# Fitting a nanobody to a histidine kinase surface

How does a binder cover a greasy patch ringed by charges? This largely helical site on a Microvirga histidine kinase poses that problem: leucine, isoleucine, valine and methionine lie among arginines and acids, and charged groups are costly to take out of water without a partner. The structures and binding effects described here are all inferred by computation, and none has been measured.

The target sequence, possibly a single domain of the protein: MTDSALAQTIKERIEAVKKVVNLLAQAGRGDDLHDLRVLLINTMGLLKRDPGTEAAVDDLYAAAAVLVKDASSGISPSARSLRILLSASDRFCSRLVAAVERIEPAEPEPRFKGLEAAYAVQLERFSLNADLDPVGQVA

The starting nanobody: QLQLVESGGGLVQAGGSLRLSCTASGSALEMGWFRQGPGKEREFVASINVKNQKTYYVDSVKGRFTISRDNAKNTLYLQMNSLKSEDTAVYYCAARQGVISIFFEHWGKGTRVTVSS

Modelled complex:
């Protein structure tokens, strides 16, 4: 699979995760939890092993499973359980966005061809070393 | 390390059936089948939880494929019926031993299934 095709697939998975999580938030159905599990397993198969992403996906599935278990027992979703689910979804999707950015890094449009060095040097200093200020100060 | 050995792949005509087997050298919490078709990413097909026997299937195989496990032989099966050309793939046996993770850590070498028209 090419890098471009991989990045596009991950972007589609981000949207699919958001869609299934919204369905779970509405009704907490067991079928939606099953769909989420399959989606997450397949999505993780596209990624290099990363403990942070693995923790995020496990948190997401656990939050969804709790909500579905409560719904199957007649307990309506609480504001807290919905917040936990949505927060876990956001954290996992942010990991997927970061994976896409590593595959297809955004190329900033230079404002001034040939003069972009001043702007890029400030960005590189900020990105490479937290001790450097963007303007005129060097640690 | 947990070893997984697949068998049962082959050439079959569309509409036909095939049964895959996977023998495991040790215990796992969940076992499953993945497949990788030509030019495609590896995808989940089916899994079974070893303790409670609950099964999961991707929608494209529901009603056609059945996953099962023989506890005495420590062997996982995939019965594939009503095969279609899009089922052509290398099929991998996979196992999960992690308690909280949904990630499958152990993989077989795969067995090729080709569905001809």
């Amino acid at each position: 699979m090419t890098d471009s095709a991989l990045a596009q697939t991950i972007k589609e998975r981000i949207e699919a995760v958001k869609k299934v999580v919204n369905l779970l938030a509405q009704a907490g159905r067991g079928d939606d939890l099953h769909d989420l599990r399959v989606l997450l397993i397949n999505t993780m198969g596209l990624l290099k092993r990363d403990p942070g992403t693995e923790a995020a996906v496990d948190d997401l599935y656990a939050a969804a499973a709790v909500l579905v278990k409560d719904a199957s027992s007649g307990i309506s979703p609480s504001a807290r359980s919905l917040r936990i689910l949505l927060s876990a979804s956001d954290r996992f999707c942010s990991r997927l966005v970061a994976a896409v950015e590593r595959i297809e890094p955004a190329e900033p449009e230079p404002r001034f061809k040939g003069l972009e060095a001043a702007y890029a040097v400030q960005l590189e200093r900020f990105s490479l070393n937290a001790d450097l200020d963007p303007v005129g100060q060097v640690a | 390390q947990l070893q997984l050995v697949e068998s049962g792949g082959g050439l079959v005509q569309a509409g036909g059936s095939l049964r895959l087997s996977c023998t495991a050298s040790g215990s796992a919490l969940e076992m499953g089948w993945f497949r990788q078709g030509p030019g495609k990413e590896r995808e989940f097909v089916a899994s079974i939880n070893v303790k409670n026997q609950k099964t999961y299937y991707v929608d494209s195989v529901k009603g056609r494929f059945t996953i099962s496990r023989d506890n005495a032989k420590n062997t996982l099966y995939l019965q594939m019926n009503s095969l279609k050309s899009e089922d052509t793939a290398v099929y991998y046996c996979a196992a999960r031993q992690g308690v909280i993770s949904i990630f499958f850590e152990h993989w077989g070498k795969g067995t090729r299934v080709t569905v001809s028209s």

Numbering runs sequentially along each chain and follows no antibody scheme. Target residues are marked as such, and all others belong to the nanobody. Each round edits the current lead, the best design up to that point.

## Around the target's R37 and I41

In the starting design, R96 sits near the like charge of target R37, and I100 grazes target D58. Is R96D/I100H predicted to be a help, a hindrance or neither for binding?

A hindrance, so the starting design stays. The variant cannot be placed reliably on the target. An acid facing an arginine looks attractive on paper, but either edit could be responsible for the loss.

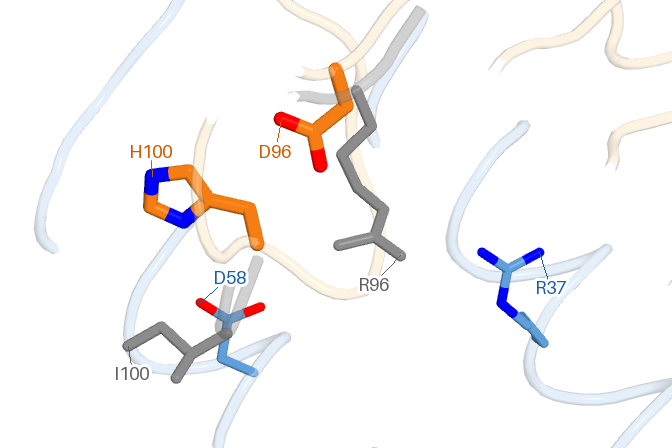
R96D/I100H beside target R37 and D58, with old side chains gray, new ones orange and target residues blue. Each close-up shows one of several predicted models, with close polar atoms joined by dashes; some don't hold up in repeat predictions, and the text doesn't count them.

F104 rests against target I41. Is the F104W variant expected to bind more tightly than the current lead?

Yes, far more tightly by prediction, and F104W is carried forward. W104 still meets target I41, while its neighbors adjust: I100 settles against target D58, S101 gains a backbone hydrogen bond to target R37, and I102 reaches that arginine while losing its backbone hydrogen bond to target D58. The larger ring probably helps seat this whole loop.

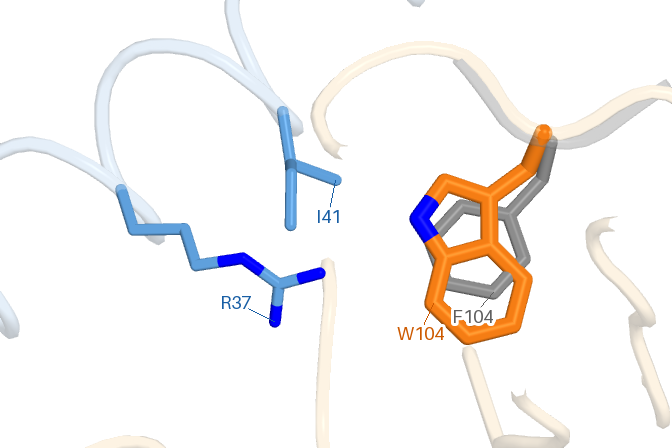
F104W with target R37 and I41.

## The hydrophobic patch and its charged border

I102 now lies against target R37, L40, I41, V57 and Y61, and F103 against target R49 and E54. True or false: compared with the current lead, I102L/F103N changes predicted binding very little.

False; it deteriorates sharply, and both edits are dropped. No dependable binding geometry emerges. Leucine branches differently from isoleucine, and asparagine gives up a broad nonpolar face, so either could disturb the fit.

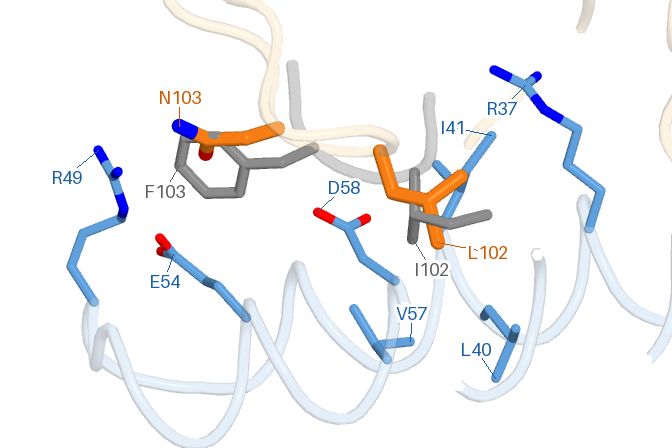
I102L/F103N among target R37, L40, I41, R49, E54 and V57.

I102Y changes only the isoleucine that covers the patch around target L40, I41 and V57. What is your verdict: help, hindrance or neither?

A large hindrance to computed binding, so I102 stays. The model finds no convincing placement. One plausible cost is carrying tyrosine's hydroxyl into nonpolar surroundings, where it may lack both room and a partner.

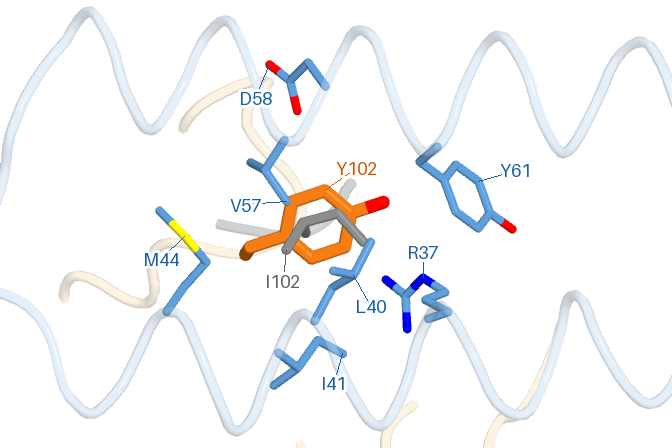
I102Y facing target R37, L40, I41, M44, V57 and Y61.

E30 forms a salt bridge with target R37. Does the E30D variant bind more tightly in the model than the current lead does?

No, it is predicted to bind far less tightly and is set aside. Its position on the target is uncertain. Aspartate keeps the charge but is one carbon shorter, which suggests that the salt bridge depends on reach.

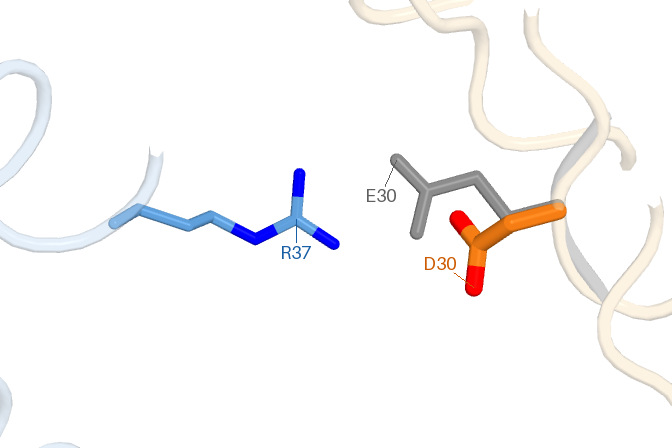
E30D near target R37, with the variant laid onto the earlier design's pose.

I100 leans on target D58, while I102 occupies the hydrophobic patch. True or false: I100Y/I102D makes little difference to modelled binding.

False; it becomes much weaker, and the current lead stands. There is no trustworthy structure to inspect. Burying aspartate among nonpolar groups is a likely penalty, although the tyrosine may also contribute.

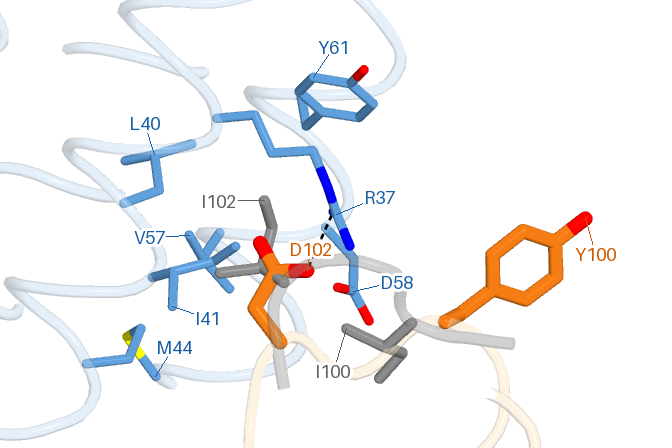
I100Y/I102D with target L40, I41, V57, D58 and Y61.

S47 makes only glancing contact with target R37. Would you call S47E a help, a hindrance or neither?

A major hindrance to predicted binding, so serine is kept. The variant has no well-defined docking arrangement. Glutamate could in principle pair with the arginine, but this position may have too little space for a longer, charged side chain.

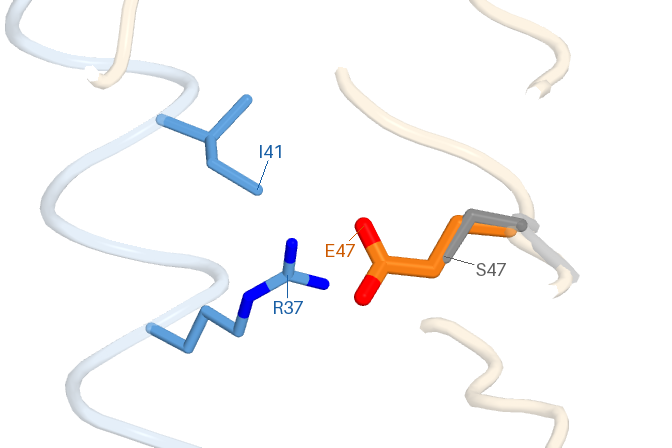
S47E superimposed on the earlier design's pose, beside target R37 and I41.

W104 presses against target I41. Should the W104Y variant be expected to bind more tightly than the current lead?

No, its computed binding is far weaker, and W104 remains. The new contacts cannot be assigned with confidence. Since phenylalanine and tyrosine both trail tryptophan, the size or shape of the double ring seems to matter beyond aromatic character alone.

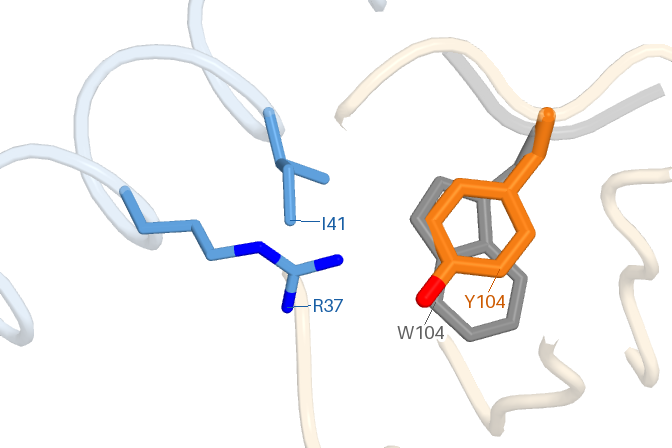
W104Y next to target R37 and I41.

R96 still holds its positive charge close to target R37. True or false: R96L leaves predicted binding nearly unchanged.

False; it falls steeply, so R96 is retained. No reliable complex results, and the known contacts do not explain the loss. Both variants lacking this arginine fare poorly, so it may have a structural role that outweighs any repulsion.

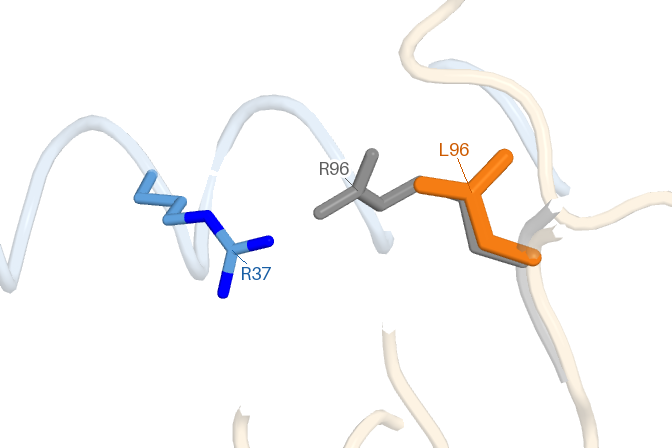
R96L and target R37, shown on the earlier design's pose.

## The flank at the target's H34 and the facing loop

E30 pairs with target R37, and Y56 touches target H34. What is your verdict on E30D/Y56P for binding: help, hindrance or neither?

A severe hindrance in the prediction, and the pair is discarded. The model cannot settle on an arrangement. Proline removes the aromatic ring and can distort a strand, but E30D is already damaging alone, so proline's own effect is unknown.

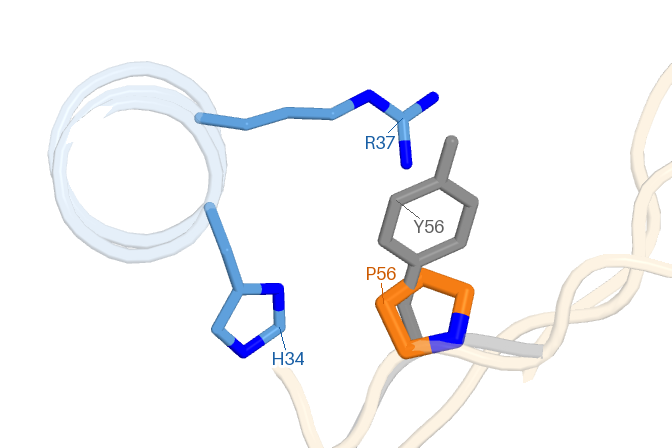
Y56P laid onto the earlier design's pose near target H34 and R37.

Y56 contacts target H34, and I100 contacts target D58. Does the Y56F/I100V variant have tighter predicted binding than the current lead?

Yes, tighter, and it becomes the current lead. F56 touches target H34, R37 and V38, while F44 gives up its contact with that valine. V100 stays against target D58. Shedding the hydroxyl may let the ring at position 56 nestle closer, though this round cannot divide the credit between the edits.

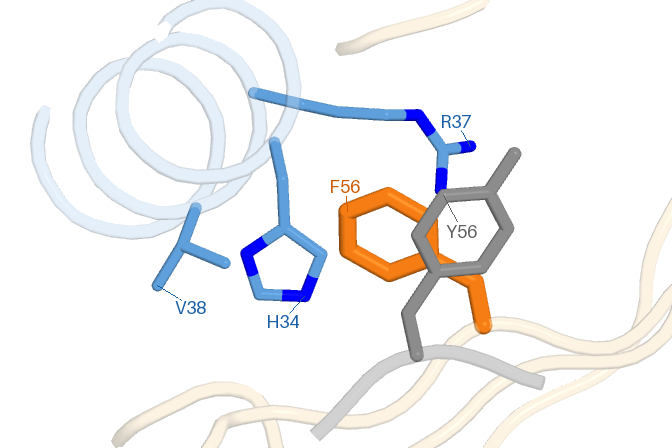
Y56F with target H34, R37 and V38.

V99 has no lasting contact with the target, and S101 makes a backbone hydrogen bond to target R37. True or false: V99K/S101H has little effect on computed binding.

False; it deteriorates, and neither edit is kept. K99 also lacks a steady partner, while H101 preserves the hydrogen bond and adds contact with target Y61. Target V38 passes from F56 back to F44. That shift or the added charge might be costly, but the contacts offer no clear explanation.

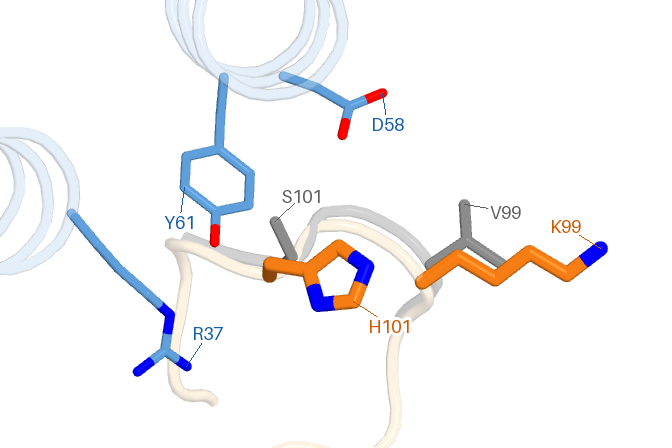
V99K/S101H alongside target R37, D58 and Y61.

E30 supplies the salt bridge to target R37, and F56 spans target H34, R37 and V38. Is E30S/F56Y a help, a hindrance or neither?

A strong hindrance to modelled binding, so the current lead is unchanged. The variant lacks a credible placement. Earlier leads dock with tyrosine at position 56, which points suspicion at the loss of the acid, although E30S is not tested alone.

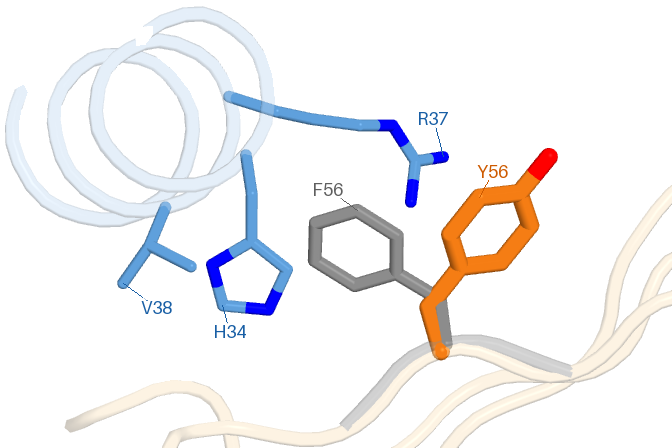
F56Y overlaid on the earlier design's pose, with target H34, R37 and V38.

## From the hydrophobic patch to the target's R49 loop

In the current lead, I102 meets target L40, I41, V57 and Y61, and F103 meets target R49 and E54. Is the I102F/F103W variant predicted to bind more tightly?

Yes, more tightly, and both edits are carried forward. F102 keeps the isoleucine's partners and adds target R37 and M44, while W103 lies along target M44, L47 and R49. Elsewhere, V100 gains contact with target E54, E41 leaves target L46, and R96 is no longer close to target R37.

The larger side chains probably cover the nonpolar surface more fully, but neither can be credited alone. A ring can evidently fit at position 102, which is consistent with the hydroxyl being the trouble in I102Y, though the surrounding residues also differ.

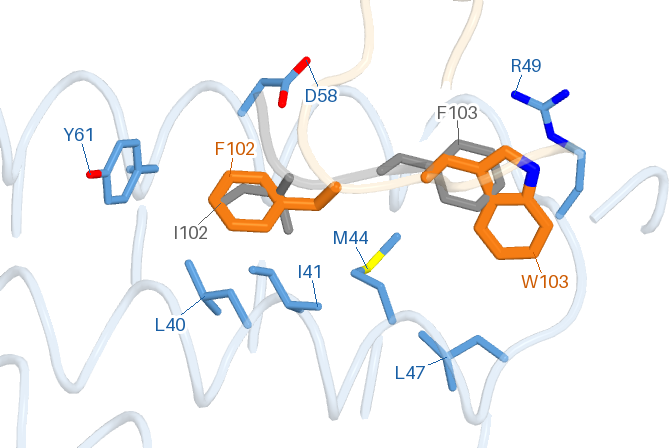
I102F/F103W against target L40, I41, M44, L47, R49 and Y61.

V100 touches target E54, and W103 covers target M44, L47 and R49. True or false: compared with the current lead, V100R/W103G changes predicted binding very little.

True, and the current lead is retained. R100 runs along target E54, A55 and D58 and forms a salt bridge with that aspartate, whereas G103 only brushes target R49. The new ion pair may compensate for the missing ring, so an even result need not mean that each edit is neutral.

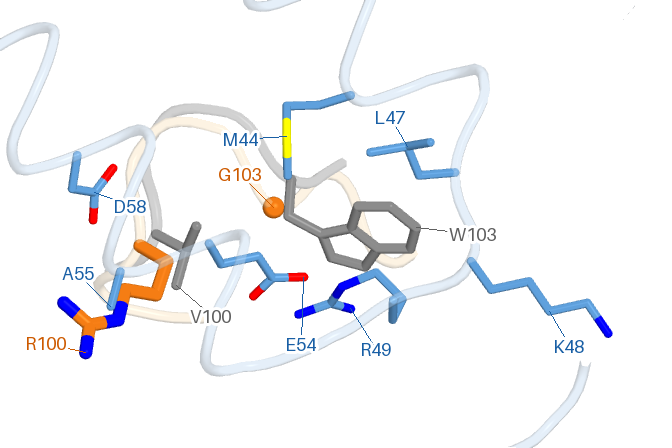
V100R/W103G with target M44, L47, R49, E54, A55 and D58.

S101 now makes its backbone hydrogen bond to target D58, and F102 contacts target R37, L40, I41, M44, V57 and Y61. How would you judge S101D/F102R: help, hindrance or neither?

A large hindrance to expected binding, and the edits are rejected. No stable picture of the complex emerges. Aspartate may repel target D58, and arginine would bring a charge into the hydrophobic patch, but the two effects cannot be separated.

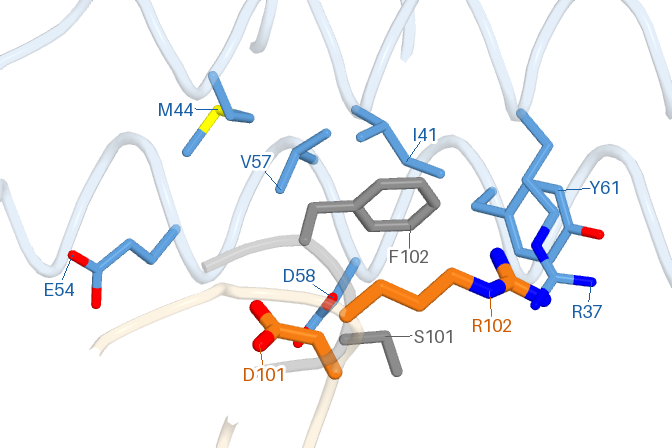
S101D/F102R placed on the earlier design's pose, among target R37, I41, M44, V57, D58 and Y61.

## The whole interface

The best design overall carries Y56F/I100V/I102F/F103W/F104W. It is predicted to bind far better than the starting nanobody, and its interface is modelled with confidence.

Its sequence: QLQLVESGGGLVQAGGSLRLSCTASGSALEMGWFRQGPGKEREFVASINVKNQKTFYVDSVKGRFTISRDNAKNTLYLQMNSLKSEDTAVYYCAARQGVVSFWWEHWGKGTRVTVSS

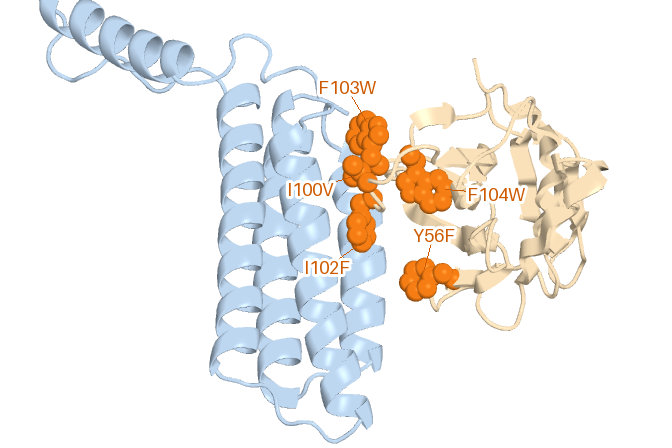
The final complex, with the target pale blue, the binder pale orange and side chains that differ from the start as orange spheres.

What does this target want from a binder? The predictions favor broad aromatic cover of its nonpolar surface: phenylalanine at 102 over target L40, I41, M44, V57 and Y61, and tryptophan at 104 on target I41, the only gain traced to a single edit. F34 and F44 also meet that isoleucine, though neither is varied. On the flanks, they favor phenylalanine at 56, tried together with valine at 100, and tryptophan at 103. Arginine at 100 with glycine at 103 is a roughly equal alternative.

Along the charged border, the predictions favor a full-length glutamate at 30 to reach target R37, while the untested E41 pairs with target R13. They argue against tyrosine at 102 or 104, and probably against either charge at 102. They also favor keeping S47 and R96, since adding an acid at 47 or removing the arginine at 96 weakens computed binding, however appealing those edits look from charge alone.